# An antibody Fv against a TfoX N-terminal domain-containing protein

The surface this Fv covers on the TfoX N-terminal domain-containing protein is mostly helical. The light chain lies along a helix that mixes small, nonpolar and charged residues, and reaches a glutamate in a nearby loop. The heavy chain covers a shorter, acidic helix and the loops flanking it.

Target sequence: MAYDEDLADRIRELIAGEPDVTEKKMFGGLAFLVGGNMSVAASGQGGLMVRVEPEDTDALVSKPHAQPFEMRGRAMQGWLRVEAEGVRTKRQLEPWVGRGVAYARSLPPKR

Starting Fv: VH: QVQLVQSGAEVKKPGASVKVSCKASGYTFTSFNIHWVRQAPGQGLEWMGYINPKYGDTKYNEKFKGKATMTSDTSASTAYMELSSLRSDDTAVYYCARARATSMALAYWGQGTTVTVSS VL: DIVMTQSPSTLSASVGDRVTITCKASQSIYGLLAWYQQKPGKAPKLLISDASKLQSGVPSRFSGSGSGTEFTLTISSLQPDDFATYFCQQFYALPWTFGQGTKLEIK

Structure prediction before any mutation:
């Protein structure tokens, strides 16, 4: 199991009251699905992967410890990585988890 | 310094339209959404929606779909909001606003544009 | 829509008092909350972002706390400049919504 288990537990605690949450091991980490849509993931490399409004990606990447999510050298709109230092405390982690959950709930449910 | 300067007060009759402008300066206009917030006389604040000036994408509060149309002109660094089919309960102050770089909280506000709709 | 309920609606206080204003969300907003101050005829002014982060240039007597569904704004020693209306706002889910406001009046 290749993910940050402590970060995963912290995410579980934050989202304990959310309905329709499932967990899925995905390449590189543990994803938390809200209504079947990916919201956040605990990375195997440490840190948090967050799904956000595509229109907000550029602004959010400017936040401390945030960086674009890249796939094969291409930045993906709507996806961020937050380094482990940027989610070390509850005050740092909670807003990022909230953004991911809000975005996932804005999408049609998946079956 | 980030600055949002809005067009002046408007008095309109019911059924007319109005277009409020919001000229931005002191930052890269296409890097931030422009939000619109209304405040009816003696009332609280209501978020109306935003425009992404880089792509022209909009998000509207459902309450204002069909009433408000948000646009922008990147060459003028100006956002616009048009209100159509005005009614007396559209009488309000309309603000444009922008989030700060490190948060989605609205740190920069225009001075407000008063729109009065009366018979 | 997420309902933001402020209490009290009106608060009378004297210069030097400690003042606390409460904002409750109808569901968790994960600390994605802002506080604004508004004086008559003026645009709102951002005081606090992300529940507790003080905006640059805002006096340190202002503080914010809370997470989940309950949030507070505290003014530790009220000054004459602080008599205004205060709004909370969630930016967790669209449509973004504001509390109804708390008017802080001089006693």

Binder residues carry H: or L: for the heavy or light chain, and target residues have no prefix. Numbering runs sequentially along each chain, without an antibody numbering scheme. All structures and binding effects here come from computation, with nothing measured. Each variant is compared with the baseline, meaning the best design up to that point.

## CDR-L1 and CDR-L3 around G98

With L:Y30→A, the binder is predicted to end up binding far worse. In the starting design, this CDR-L1 tyrosine hydrogen-bonds to E18 and rests against E18, E94 and G98. Alanine has neither the ring nor the hydroxyl, and the variant has no reliable modelled pose. Glycine leaves a shallow hollow on a helix that a flat ring can cover, so losing that cover is a plausible cost. The baseline is unchanged.

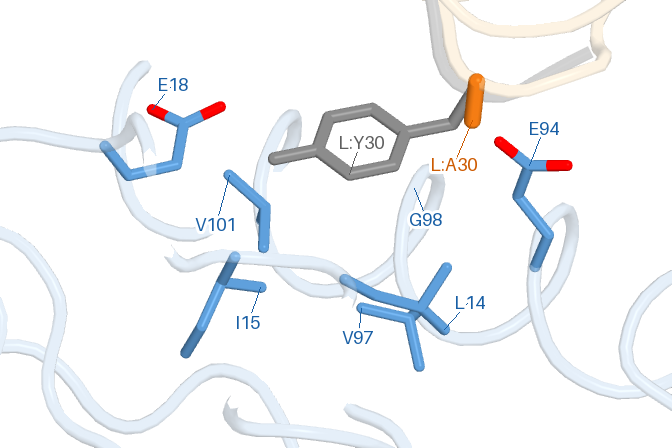
L:Y30→A is laid onto the earlier pose, with the old side chain gray, the new one orange and target residues, including E18, E94 and G98, blue. The close-ups each come from a single predicted structure, whose polar contacts are dashed; some don't hold up in repeat predictions, and the text doesn't count them.

The L:Y92→D variant is predicted to show much weaker binding than the baseline. The CDR-L3 tyrosine lies over G98 and A102, small residues one helical turn apart. With aspartate, the complex cannot be placed with confidence. A short, charged side chain would probably cover this nonpolar patch poorly and pay a penalty for shedding water, and the substitution is dropped.

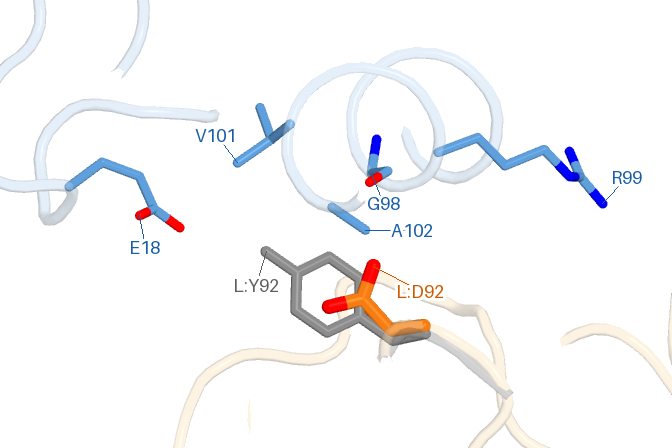
L:Y92→D is overlaid on the earlier pose near G98, V101 and A102.

The binder with L:Y30→I is expected to underperform the baseline by a wide margin. Isoleucine offers hydrophobic bulk, but it is branched, shorter than tyrosine and unable to hydrogen-bond to E18 through its side chain. No dependable pose emerges, which suggests that hydrophobicity alone is insufficient here. Tyrosine stays.

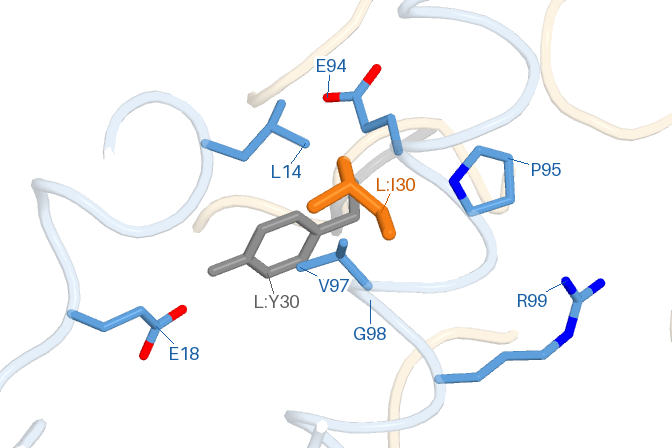
L:Y30→I is placed on the earlier pose beside E18, E94 and G98.

The computed effect of L:L32→W on binding is strongly negative. This CDR-L1 leucine nestles against P95, G98 and R99. Tryptophan may be too large for that space, although the variant's pose is too uncertain to identify a particular clash. The baseline keeps leucine.

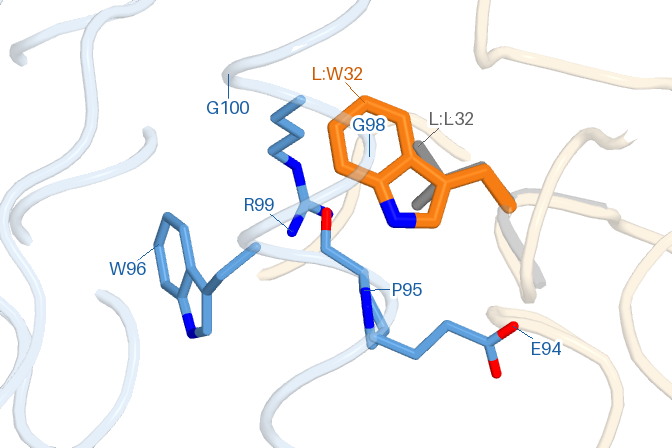
L:L32→W is superimposed on the earlier pose, facing P95, G98 and R99.

For the L:L32→I variant, predicted affinity declines sharply. Isoleucine matches leucine in size, yet it too gives no trustworthy pose, so excess bulk cannot explain both results. Branching closer to the backbone may spoil the fit against P95, G98 and R99. The position appears sensitive to shape, and leucine is retained.

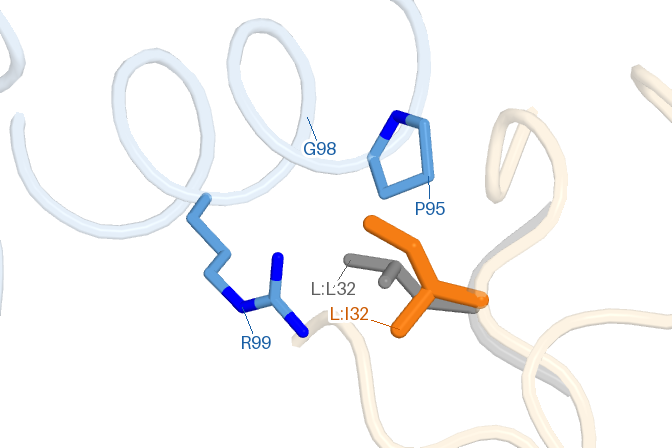
L:L32→I is shown on the earlier pose with P95, G98 and R99.

## CDR-H1 and the acidic helix

Relative to the baseline, modelled binding improves with H:N33→R. The asparagine hydrogen-bonds to D56, whereas arginine forms a salt bridge with it. A positive charge makes sense opposite a stretch containing E53, E55 and D56.

Contacts also shift elsewhere. L:Y30 now touches V97, and the framework residue L:G68 gains a backbone hydrogen bond to E94, while H:N52 loses its contact with E55 and H:K54 its salt bridge with D58. The benefit may therefore reflect both the charge pair and a small resettling of the Fv. H:R33 becomes part of the baseline.

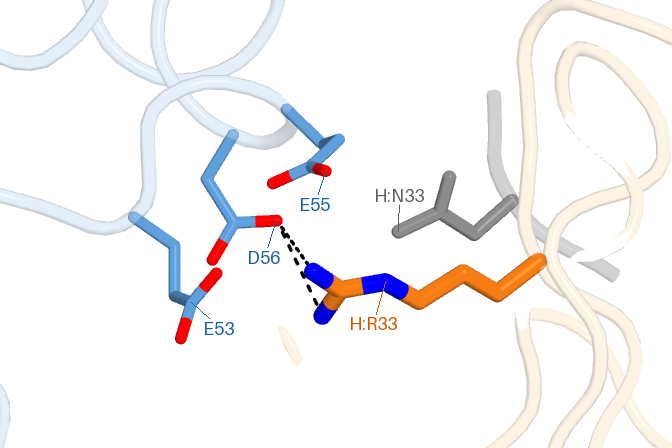
H:N33→R is shown with E53, E55 and D56.

## The light chain from R91 to A102

As for L:Y30→K, the binder ends up with far worse predicted binding. The baseline tyrosine hydrogen-bonds to E18 and lies against E18, E94, V97 and G98. Lysine could in principle pair with either glutamate, but the variant has no convincing pose. A flexible, charged chain seems a poor replacement for the ring's broad surface, and it is not carried forward.

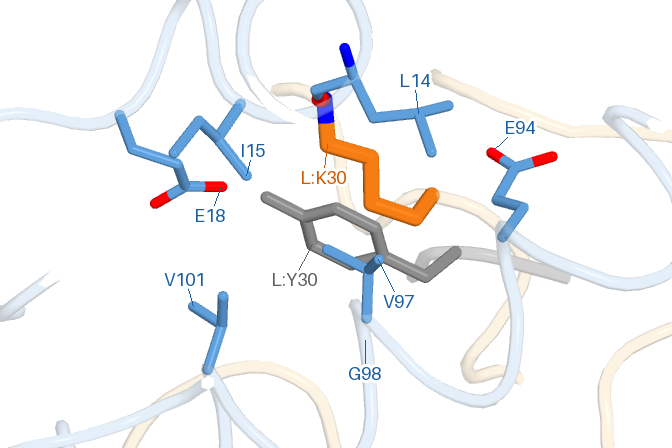
L:Y30→K is shown among E18, E94, V97 and G98.

The L:Y92→F variant is expected to bind more strongly than the baseline. Phenylalanine keeps the contacts with G98 and A102 and adds V101, which L:Y30 now reaches as well. Since the only chemical difference is the hydroxyl, its removal probably lets the ring settle more comfortably on this nonpolar patch. L:F92 joins H:R33 in the baseline.

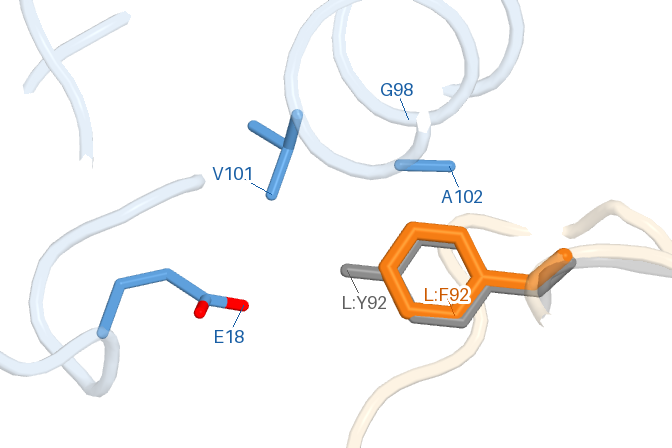
L:Y92→F is shown beside E18, G98, V101 and A102.

The binder with L:S52→D is expected to roughly match the baseline. This CDR-L2 serine hydrogen-bonds to R91 in the starting design, but in the current baseline it simply rests against it. Aspartate keeps that contact and adds a salt bridge. The cost of partly desolvating the charges may cancel their attraction, as often happens on protein surfaces. Serine stays.

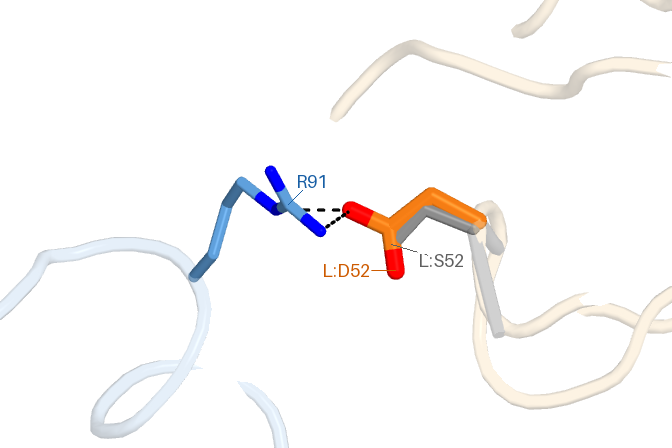
L:S52→D is shown next to R91.

The predicted effect of L:F92→W is strongly negative. Phenylalanine fits over G98, V101 and A102, while tryptophan leaves the binding mode unresolved. Taken with the aspartate and tyrosine results, this suggests a site suited to a nonpolar six-membered ring, with too little room for an indole. Phenylalanine is kept.

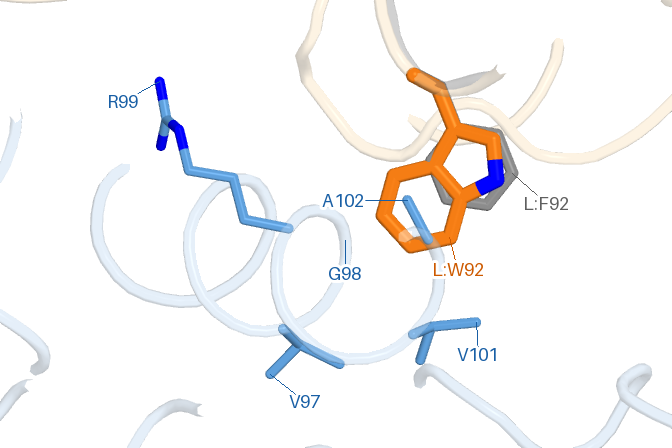
L:F92→W is laid onto the earlier pose over G98, V101 and A102.

## CDR-H3 at D56 and L60

For the H:M104→P variant, computed affinity holds about steady. Methionine lies against D56 and L60, whereas proline makes no persistent contact with the target. Meanwhile, E55 gains a salt bridge from H:R33 and a hydrogen bond from H:N52, and H:T102 leans on K63 but loses its backbone hydrogen bond to it. These gains and losses may offset each other, so the neutral result need not mean that methionine contributes nothing. The baseline retains it.

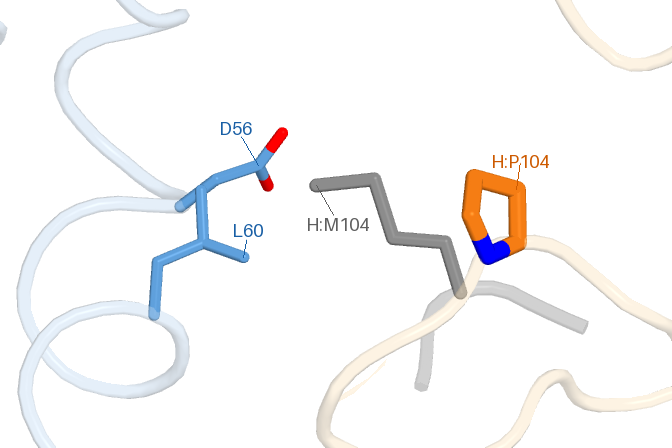
H:M104→P is shown with D56 and L60.

## CDR-L1 and CDR-L2

With L:Y30→R, predicted binding deteriorates greatly relative to the baseline. By now the tyrosine spans E18, E94, V97, G98 and V101, still with its hydrogen bond to E18. Arginine has a flat end group and can donate hydrogen bonds, yet it yields no reliable pose. Alongside alanine, isoleucine and lysine, it points to a need for tyrosine's ring, its hydroxyl or both, though these variants do not separate the two. The baseline stands.

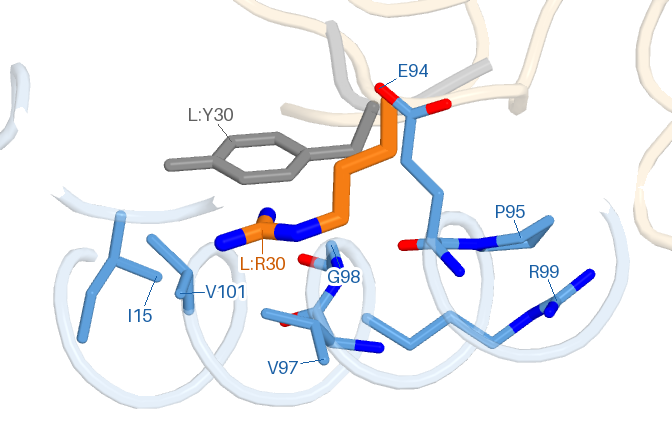
L:Y30→R is overlaid on the earlier pose near E94, V97, G98 and V101.

The binder with L:S52→G is predicted to be about level with the baseline. Serine sits against R91, and glycine only grazes it. Neither removing the side chain nor adding a salt bridge makes much difference, so this contact probably contributes little. Serine again remains.

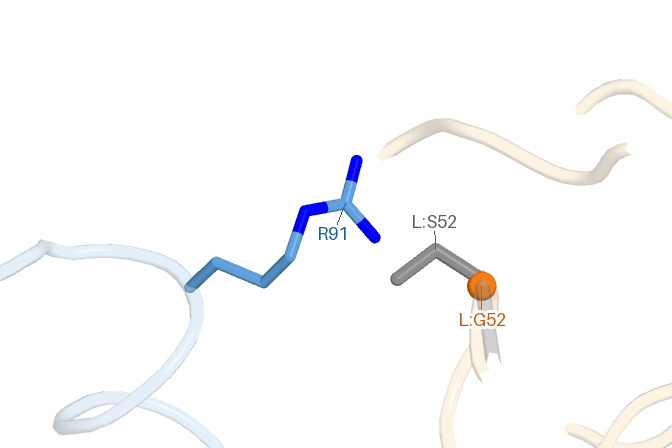
L:S52→G is shown beside R91.

The modelled effect of L:K53→D on binding is positive. Neither lysine nor aspartate makes a lasting target contact from this CDR-L2 position, and the only contact change is that L:S52 no longer touches R91. The contacts do not explain the gain. One possibility is longer-range electrostatics, since a more negative loop could suit a surface bearing K63, R91 and R99. L:D53 is carried into the baseline.

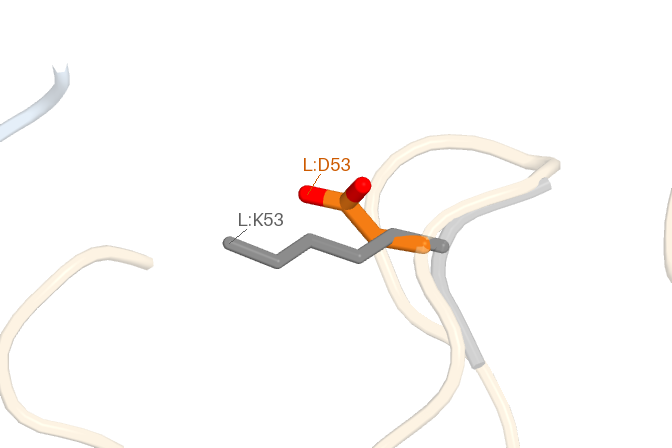
L:K53→D is shown alone, with no target residue close enough to draw.

## CDR-H3 at S62 and K63

For the H:T102→Y variant, expected affinity declines steeply. Threonine rests against K63 and makes a backbone hydrogen bond to it. Tyrosine touches both S62 and K63, and L:S52 regains contact with R91, but the hydrogen bond disappears. The larger side chain may push the loop out of hydrogen-bonding position, a loss the added contacts apparently cannot repay. Threonine stays.

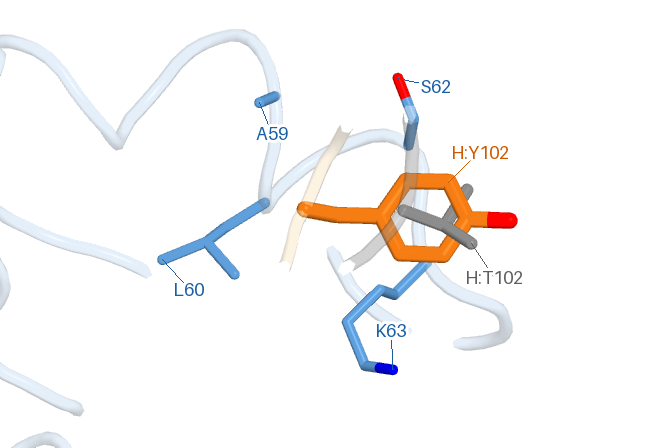
H:T102→Y is shown with A59, L60, S62 and K63.

## The whole interface

The best design in the series combines H:N33→R, L:Y92→F and L:K53→D. It has a confidently modelled interface and is predicted to bind far better than the starting Fv.

Final Fv: VH: QVQLVQSGAEVKKPGASVKVSCKASGYTFTSFRIHWVRQAPGQGLEWMGYINPKYGDTKYNEKFKGKATMTSDTSASTAYMELSSLRSDDTAVYYCARARATSMALAYWGQGTTVTVSS VL: DIVMTQSPSTLSASVGDRVTITCKASQSIYGLLAWYQQKPGKAPKLLISDASDLQSGVPSRFSGSGSGTEFTLTISSLQPDDFATYFCQQFFALPWTFGQGTKLEIK

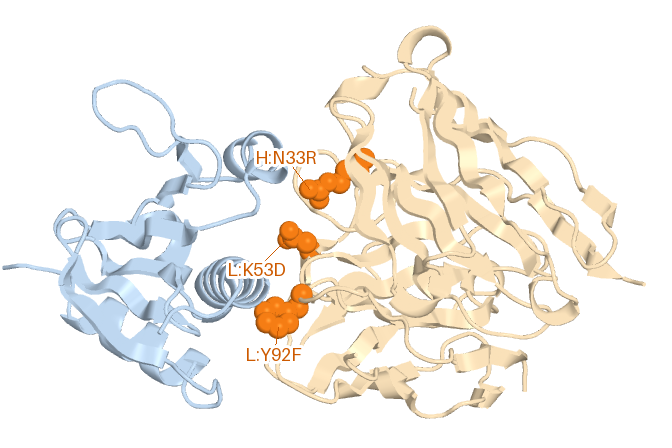
The final complex has the target in pale blue and the binder in pale orange, with the side chains of H:R33, L:D53 and L:F92 as orange spheres.

The predictions favor a close shape match to the helix around G98. That means tyrosine at L:30 to cover the helix and hydrogen-bond to E18, leucine at L:32 against P95, G98 and R99, and phenylalanine at L:92 over G98, V101 and A102. On the heavy chain, they favor arginine at H:33 opposite D56 and a compact threonine at H:102, with its backbone hydrogen bond to K63 intact.

In CDR-L2, aspartate is preferred to lysine at L:53 despite making no steady contact. The final model also has salt bridges from L:D50 to K63 and R99, though no variant tests their value. L:52 and H:104 tolerate the substitutions tried, without predicted benefit.

The changes to avoid are small, aliphatic or positively charged replacements at L:30, extra bulk or β-branching at L:32, aspartate or tryptophan at L:92, and a large ring at H:102. An added salt bridge or a larger side chain does not reliably improve predicted binding to this target, so preserve the fit around G98 first and adjust charge around it.